# A nanobody against a Propionibacteriales single-stranded DNA-binding protein

The nanobody covered a surface made of a helix, a neighbouring strand and loop, and a stretch of loop toward the C-terminus. This surface, a mix of charged and hydrophobic side chains, belonged to a single-stranded DNA-binding protein from Propionibacteriales.

Target sequence: MDARVTISGNVGGPVELFTTPTGKSRAVFRLACTPRFQRQGSWTDDQTIWMRITCWRNLADNVAESVNKGDPLIVTGKLRSAVWDDDDGHHQRLEIDADIVGHDLKRGVAVFRRVARTDDPEDADSAEQDPQELAGEPDALAAV

Starting nanobody (VHH): EVQLVESGGGLVQAGGSLRLSCVASGITDGLYRMAWYRQPPGNERDWVATIIRRFISYADSVKGRFTVSRDNAKNTLYLQMNSLEPEDTATYYCWDKFRNIWGQGTLVTVSS

Structure prediction before any mutation:
């Protein structure tokens, strides 16, 4: 059973892009979430929650082209625990394996460019989750 | 319409160098998400290199020998291939990953 979460915040550093031996992408960035609460009529910041976000394949490519440090985002995905040991002991970190990444438009505007569908089956499932979206139009997108 | 045309292939001795070009026509917004693939005779296409925005990555088999670059003013993607080995013999394709358009390919033959 997956722990699924939605989180919003600001990108705290540059997106890093890594490539597997077969040419497939992984993107990583940190999202800073600073909750605020009201105390006696005044707003106060709580401690910042830093969350590591991992994106794969076509989403990683799209994030690498679209997301800059400071951008306000909403992220939805699977919460995962990363666990490792080193000379300093046992360590654990919570991370999100992202399904959806979007700009939070409460703070600004975004320009969208539609990426063409690929033949990669894993990416095709992502890009084809609504294949009938284009069937109601002529092939105008291909003719532009 | 968008078209990609590779050029610069040919016959070269092992240890030599070649520079491939991929010229895009019909593009007004640049070459920001591109890749090089190669297909050795009788085999499947293998990934060679990718350029996305500022990020460049290479297959392990070509790291240190091949260099990707692009010139958006000329809508051209380049692959500089140095220290060529017979195993580099293949048809080389450029791929516009954003538009999902492939070039026709250019043959590179490396003789021993």
């Amino acid at each position: 059973m997956d722990a699924r979460v939605t989180i919003s915040g600001n990108v705290g550093g540059p997106v890093e892009l890594f490539t597997t031996p077969t040419g497939k992408s992984r993107a990583v960035f940190r999202l800073a979430c600073t909750p605020r609460f009201q105390r006696q009529g005044s707003w106060t910041d709580d401690q910042t929650i830093w969350m590591r976000i991992t994106c794969w394949r076509n989403l990683a490519d799209n994030v690498a082209e679209s997301v800059n440090k400071g951008d306000p985002l909403i992220v939805t995905g699977k919460l995962r625990s990363a666990v490792w040991d080193d000379d300093d002991g046992h360590h654990q970190r919570l991370e999100i394996d992202a399904d959806i990444v979007g700009h939070d438009l409460k703070r600004g505007v975004a320009v969208f460019r539609r990426v063409a569908r690929t033949d990669d089956p894993e990416d095709a499932d992502s890009a084809e989750q609504d294949p009938q979206e284009l069937a109601g139009e002529p092939d105008a997108l291909a003719a532009v | 319409e968008v078209q990609l045309v590779e050029s610069g292939g040919g016959l070269v001795q092992a240890g030599g160098s070649l520079r491939l070009s991929c010229v895009a026509s019909g593009i007004t917004d640049g070459l920001y998400r591109m890749a090089w693939y190669r297909q050795p005779p009788g085999n499947e296409r293998d990934w060679v290199a990718t350029i996305i925005r500022r990020f460049i990555s290479y297959a392990d088999s070509v790291k240190g020998r091949f260099t990707v670059s692009r010139d958006n003013a000329k809508n051209t993607l380049y692959l500089q291939m140095n220290s060529l080995e017979p195993e580099d013999t293949a048809t080389y394709y450029c791929w516009d990953k954003f538009r999902n358009i492939w070039g026709q390919g250019t043959l590179v033959t490396v003789s021993s």

All structures and effects on binding were computed rather than measured, with each verdict reflecting how a structure predictor rated the interface. Residues were numbered sequentially along each chain, without an antibody numbering scheme.

In the starting model, the nanobody's Arg33, Ile52, Arg53 and Lys97 gathered around the target helix bearing Asp61 and Glu65. Its Phe55, Ser57 and framework Trp47 lay along the target from Val15 to Gly23, while Asp29 and CDR3 met the target loop from Arg113 to Thr118. Each mutant was made from the current lead and compared with it, beginning with this design.

## CDR3 and the contacts along the target strand

Arg99 to Lys, in CDR3, came out about level in the prediction. Arg99 had sat close to the like charge of target Arg113, whereas lysine only grazed target Ala116. Elsewhere, binder Arg33 stopped packing against target Glu65. Exchanging one positive side chain for another brought no clear gain, and the starting design remained the current lead.

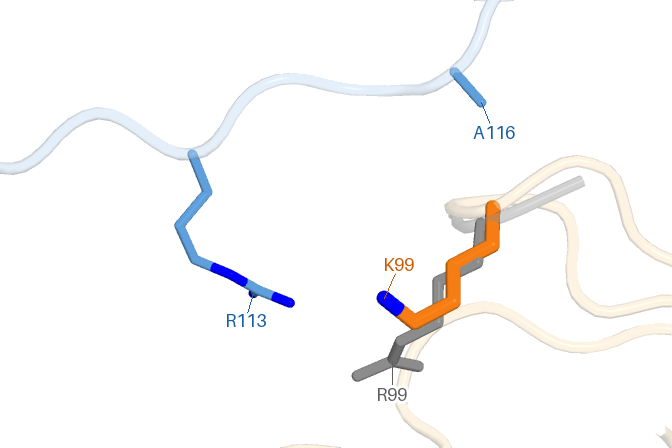
Arg99 to Lys, with the old side chain in gray, the new one in orange, and target Arg113 and Ala116 in blue. In every panel, a dashed line is a polar contact in that particular model; the discussion ignores those that don't recur across predictions.

Tyr32 to His in CDR1, together with Ser57 to Thr in CDR2, was predicted to boost binding. Histidine brushed target Glu65, as tyrosine had, and also just reached target Arg113. Threonine kept serine's hydrogen bond and packing with target Thr19 while adding a methyl group. The packing of binder Arg33 shifted from target Glu65 to Asn62. These small changes did not reveal which mutation mattered, and both were carried forward.

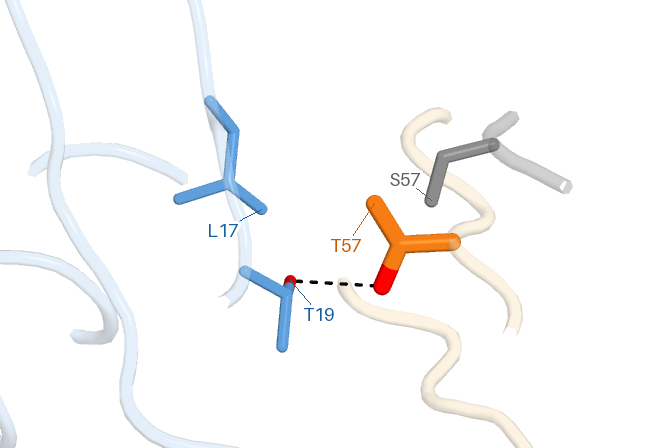
Ser57 to Thr beside target Leu17 and Thr19.

The CDR3 pair Phe98 to Tyr and Asn100 to Arg was inferior by the score. Phe98 had rested against target Arg113 and Val115 and made a main-chain hydrogen bond with Ala116. Tyrosine kept the Val115 contact and hydrogen-bonded to Arg113, but lost the main-chain link. Arg100 gave up asparagine's hydrogen bond to the backbone of target Arg117 and its packing on Thr118. The salt bridge from binder Asp29 to target Arg113 also disappeared. A looser hold on this loop may have been the cost, and neither mutation was kept.

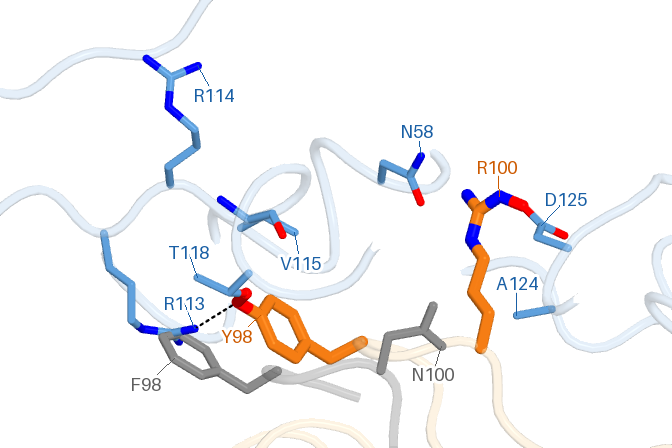
Phe98 to Tyr and Asn100 to Arg, with target residues including Asn58, Arg113, Val115 and Thr118.

Phe55 to Leu, in CDR2, came out behind the current lead. The phenyl ring had covered a hydrophobic patch formed by target Val15, Leu17 and Ala64. Leucine reached Leu17 and Ala64 but not Val15, which suggested that it was too small to span the patch. New packing between binder Thr57 and target Leu17 did not make up the difference.

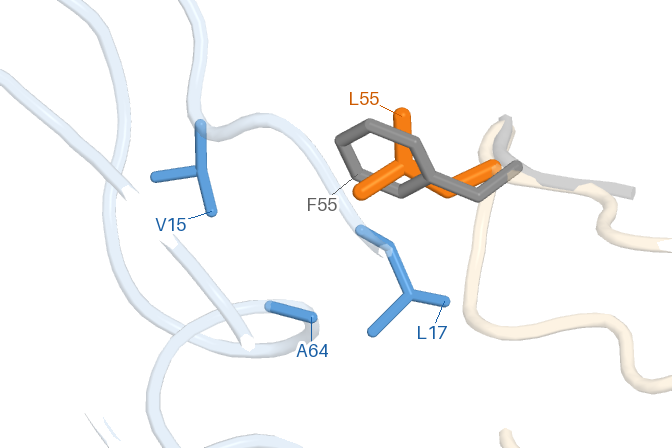
Phe55 to Leu against target Val15, Leu17 and Ala64.

## The acidic helix and its flanks

The calculation strongly disfavored Arg33 to Trp combined with Phe55 to Tyr. In CDR1, Arg33 had lain against target Asp61 and Asn62, hydrogen-bonded to Asn62 and formed a salt bridge with Glu65. The mutant could not be placed reliably on the target, so its contacts were unknown. A bulky indole on the polar helix face and a hydroxyl at the hydrophobic patch were both plausible liabilities.

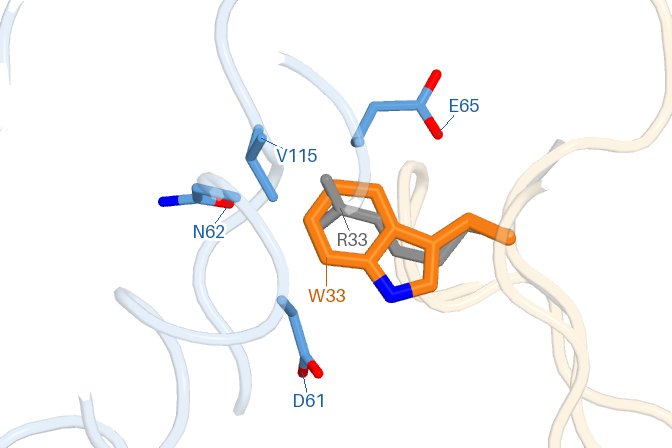
Arg33 to Trp near target Asp61, Asn62, Glu65 and Val115.

Phe98 to Asp with Arg99 to Tyr fell far behind in the prediction and gave no trustworthy binding geometry. In the current lead, Phe98 packed on target Arg113 and Val115, while Arg99 only skimmed target Ala116. An aspartate might have been expected to pair with Arg113, but charge matching did not foretell this result, and the blame could not be assigned to either mutation.

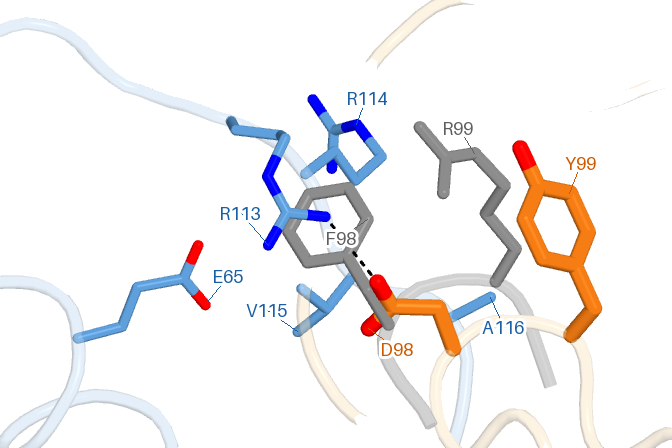
Phe98 to Asp and Arg99 to Tyr, with target Glu65 and the stretch from Arg113 to Ala116.

Ile52 to Val in CDR2, plus Lys97 to Asn in CDR3, was predicted to diminish binding greatly. Ile52 had nestled against target Leu17, Asp61 and Glu65, and Lys97 had formed a salt bridge with target Asp61. No dependable model of the mutant complex emerged. Valine offers less packing surface and asparagine is short and neutral, so either could have loosened the modelled grip on the helix.

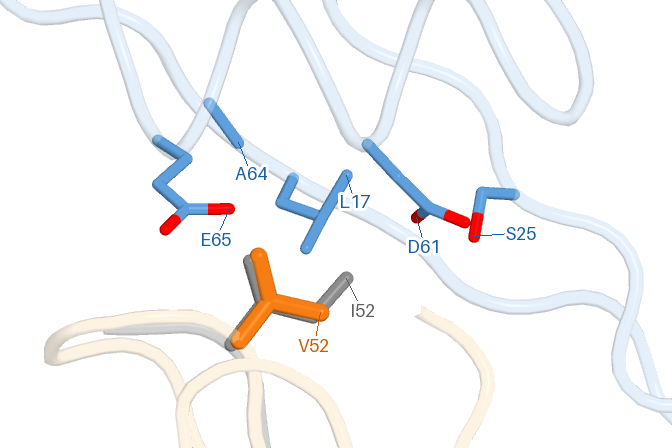
Ile52 to Val among target Leu17, Ser25, Asp61, Ala64 and Glu65.

Arg33 to Gln and Arg99 to Gln together came out ahead in the prediction. Gln33 replaced the salt bridge to target Glu65 with a hydrogen bond, while still packing on target Asp61 and hydrogen-bonding to Asn62. Gln99, like the arginine before it, made only glancing contact with target Ala116. Binder Lys97 gained a hydrogen bond to target Asn58 and packing against Asp61. A compact amide at position 33 may have let these polar groups fit together better, although neither mutation was tested alone. This mutant became the current lead.

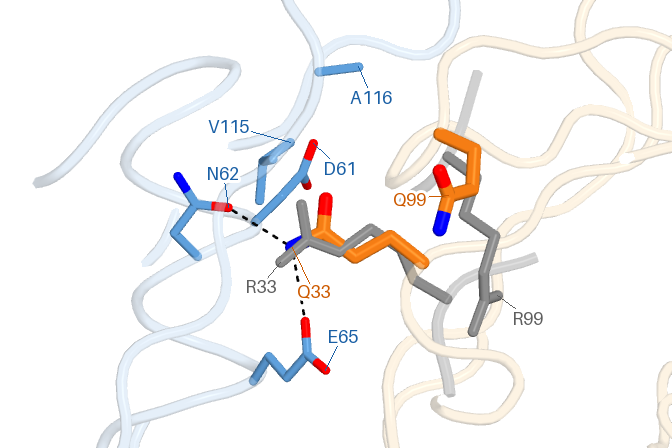
Arg33 to Gln and Arg99 to Gln, with target Asp61, Asn62, Glu65, Val115 and Ala116.

Asp29 to Leu in CDR1, paired with Arg53 to Lys in CDR2, was far inferior by the score. Asp29 had made a salt bridge with target Arg113. Arg53 had hydrogen-bonded to target Asn68 and to the backbone of Ala64 and Glu65, near the end of the helix. The mutant's placement was too uncertain to read. Leucine cannot form a salt bridge, and lysine lacks arginine's broad array of hydrogen-bond donors, so either loss could have contributed.

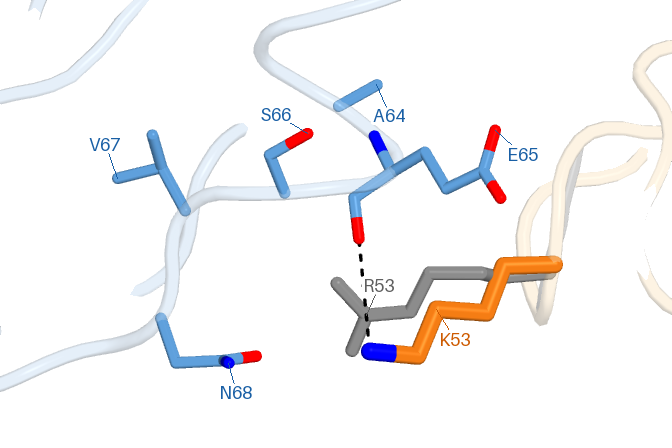
Arg53 to Lys beside the target segment from Ala64 to Asn68.

## The hydrophobic patch and the surrounding contacts

His32 to Thr with Phe55 to Ile was heavily disfavored by the calculation. In the current lead, His32 now hydrogen-bonded to target Glu65 and packed against both Glu65 and Arg113. The mutant had no convincing docked arrangement. Threonine may have been too short to bridge those residues, and branched isoleucine may have fitted poorly where the flat ring had covered target Val15, Leu17 and Ala64.

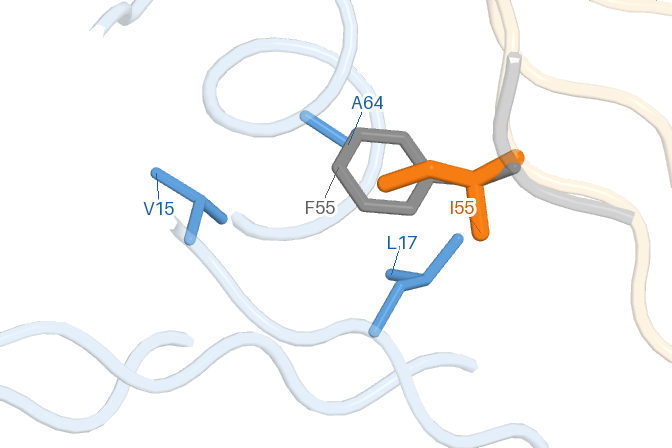
Phe55 to Ile, with the mutant laid onto the earlier design's pose near target Val15, Leu17 and Ala64.

Combining Phe55 to Trp with Phe98 to Ile was predicted to diminish binding sharply. Trp55 still lay on target Val15 and Leu17, but touched Glu16 in place of Ala64 on the helix. Ile98 kept the packing on target Arg113 and the main-chain bond to Ala116, but lost Val115. Binder Ile52 also lost its packing on target Ala64, as did binder Asp29 on target Arg113, although binder His32 gained a hydrogen bond to that arginine. The larger ring may have eased CDR2 away from the helix, but its effect could not be separated from that of Ile98.

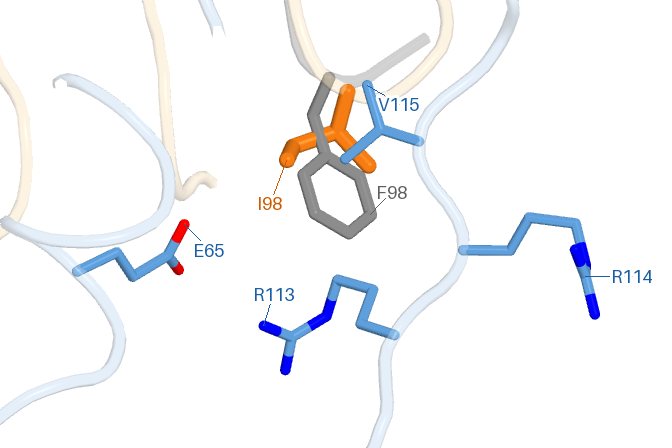
Phe98 to Ile near target Glu65, Arg113, Arg114 and Val115.

Thr50 to Ser, in CDR2, was inferior to the current lead by the score. Threonine had only brushed target Thr19, and serine made no consistent contact with the target. So faint a contact did not readily explain the result.

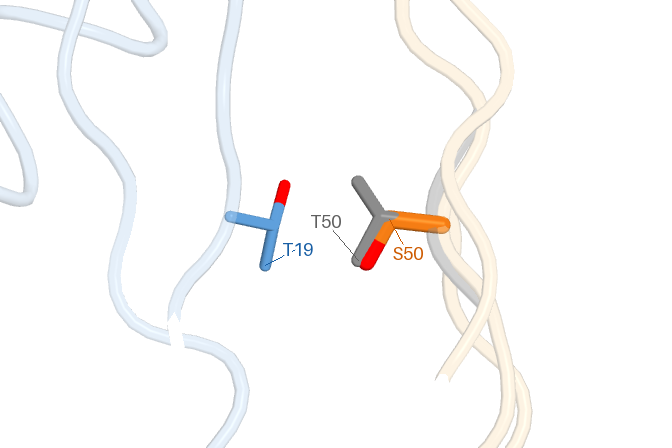
Thr50 to Ser next to target Thr19.

The mutant carrying Phe55 to Trp and Thr57 to Leu came out far behind, and its position on the target was unresolved. Leucine removed the hydroxyl from a residue that had hydrogen-bonded to target Thr19, while tryptophan added bulk over target Val15, Leu17 and Ala64. Both mutants containing Trp55 had now fared badly, which cast suspicion on it without isolating it.

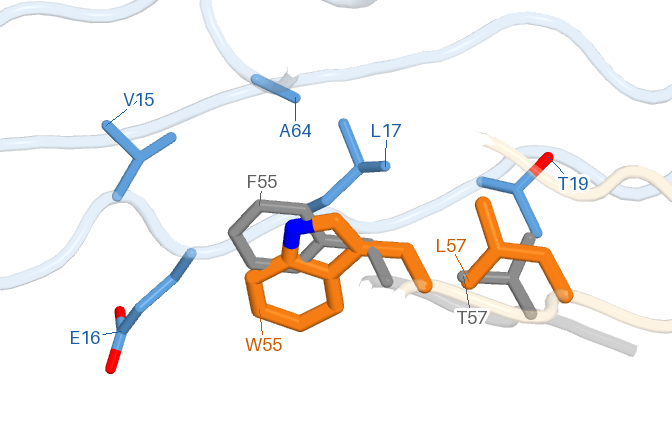
Phe55 to Trp and Thr57 to Leu, with target Val15, Glu16, Leu17, Thr19 and Ala64.

## Around target Glu65, Arg113 and Thr19

For His32 to Asn with Gln33 to Tyr, the prediction was a large drop in binding. Both original residues had hydrogen-bonded to target Glu65, and Gln33 also to target Asn62. With no reliable structure of the mutant complex, disruption of this network could only be inferred. As with Trp33 earlier, an aromatic residue at position 33 accompanied a poor result, but again alongside another mutation.

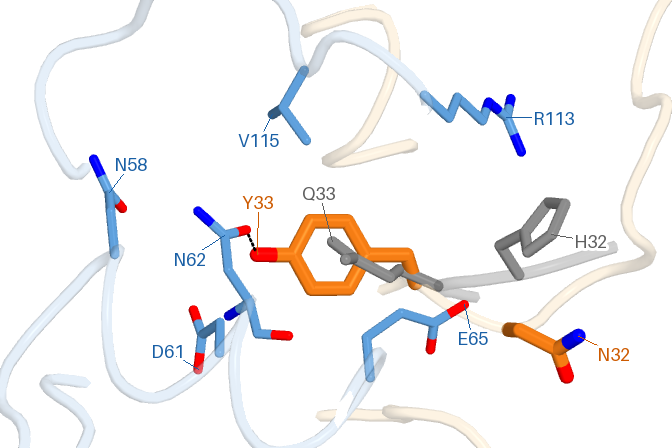
His32 to Asn and Gln33 to Tyr, with target residues including Asp61, Asn62, Glu65 and Arg113.

Asp29 to Arg, on its own, was strongly disfavored by the calculation. Aspartate had packed against target Arg113 and paired with its charge, whereas arginine found no lasting target contact. Loss of the salt bridge, perhaps compounded by repulsion, was the likely cause. That loss would also fit the earlier mutant containing Leu29.

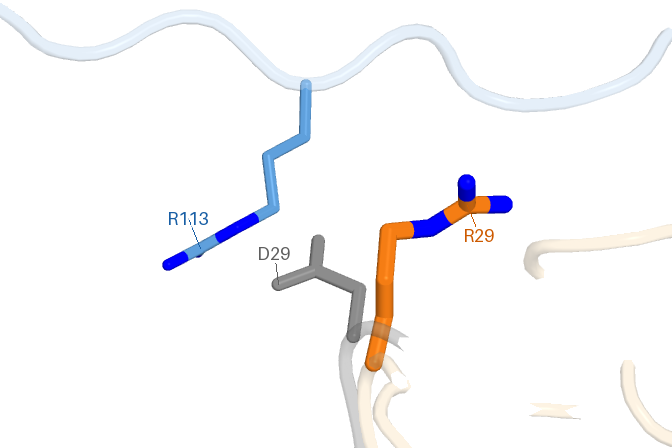
Asp29 to Arg, shown with target Arg113.

Phe98 to Ser was superior by the score and was carried into the current lead. Serine gave up the ring's packing on target Arg113 and Val115, but hydrogen-bonded to Arg113 and preserved the main-chain bond to Ala116. Binder Trp47 also gained packing on target Thr20. A small, neutral polar residue seemed to suit this site by allowing both kinds of hydrogen bond. In the earlier double mutants, Tyr98 had bonded to Arg113 without the main-chain link, and Ile98 had kept the link but had no polar side chain.

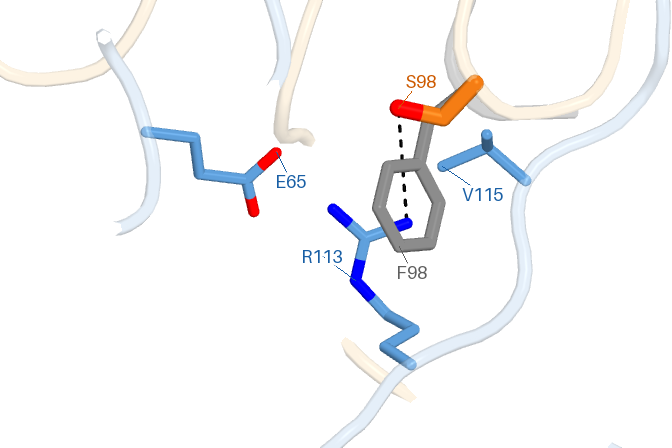
Phe98 to Ser, with the old binder laid onto the new pose beside target Glu65, Arg113 and Val115.

Thr57 to Gly was predicted to diminish binding. Threonine had both hydrogen-bonded to and packed against target Thr19, which glycine scarcely reached, and binder Trp47 lost its packing on target Thr20. Removing the side chain probably loosened this edge of the interface, and Thr57 was retained.

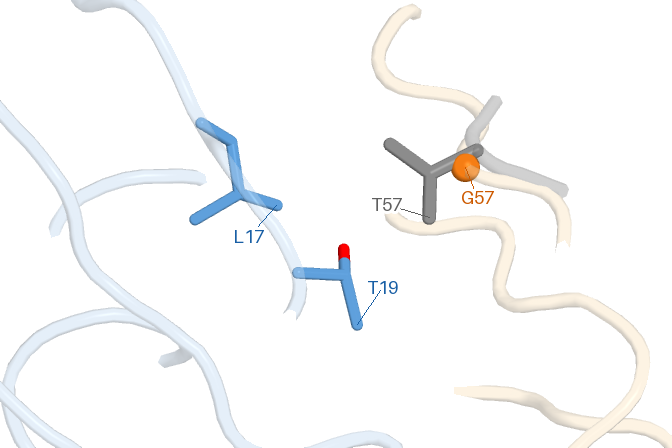
Thr57 to Gly beside target Leu17 and Thr19.

## The whole interface

The best design was the Phe98 to Ser mutant, which also carried Tyr32 to His, Arg33 to Gln, Ser57 to Thr and Arg99 to Gln. It came out far ahead of the starting design, although its interface was predicted with only moderate confidence.

Final nanobody: EVQLVESGGGLVQAGGSLRLSCVASGITDGLHQMAWYRQPPGNERDWVATIIRRFITYADSVKGRFTVSRDNAKNTLYLQMNSLEPEDTATYYCWDKSQNIWGQGTLVTVSS

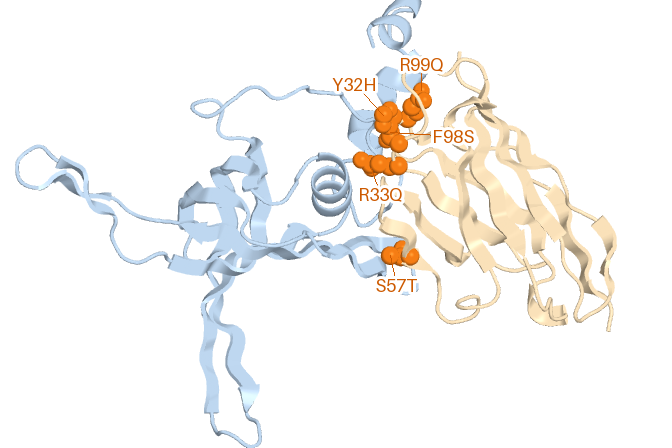
The whole final complex, with the target in pale blue, the binder in pale orange and the side chains that differ from the start as orange spheres.

At the target helix, the predictions favored a close-fitting polar network. Binder His32 and Gln33 hydrogen-bonded to target Glu65, with Gln33 also reaching Asn62. Binder Lys97 paired with target Asp61, binder Arg53 bonded to the backbone at the helix end, and binder Ile52 supplied hydrophobic packing. Aromatic residues at position 33 and replacements of His32, Ile52, Arg53 or Lys97 appeared only in strongly disfavored double mutants, so they were risks whose individual costs stayed unknown.

Along the target strand, the calculation preferred phenylalanine at binder position 55, spanning target Val15, Leu17 and Ala64. Every mutant that changed this ring fell behind. It also favored threonine at binder positions 50 and 57, near target Thr19, and trimming either was predicted to diminish binding. Framework Trp47 covered the adjoining target loop but was never varied.

At the target loop from Arg113 to Thr118, the favored design made hydrogen bonds to the target backbone through Ser98 and Asn100, and rested its Trp95 on target Thr118. Binder position 98 did best with a small, neutral hydroxyl side chain. Although Asp29 was not among the main contacts in the final model, the predictions favored keeping that acidic residue and avoiding a positive charge in its place near target Arg113.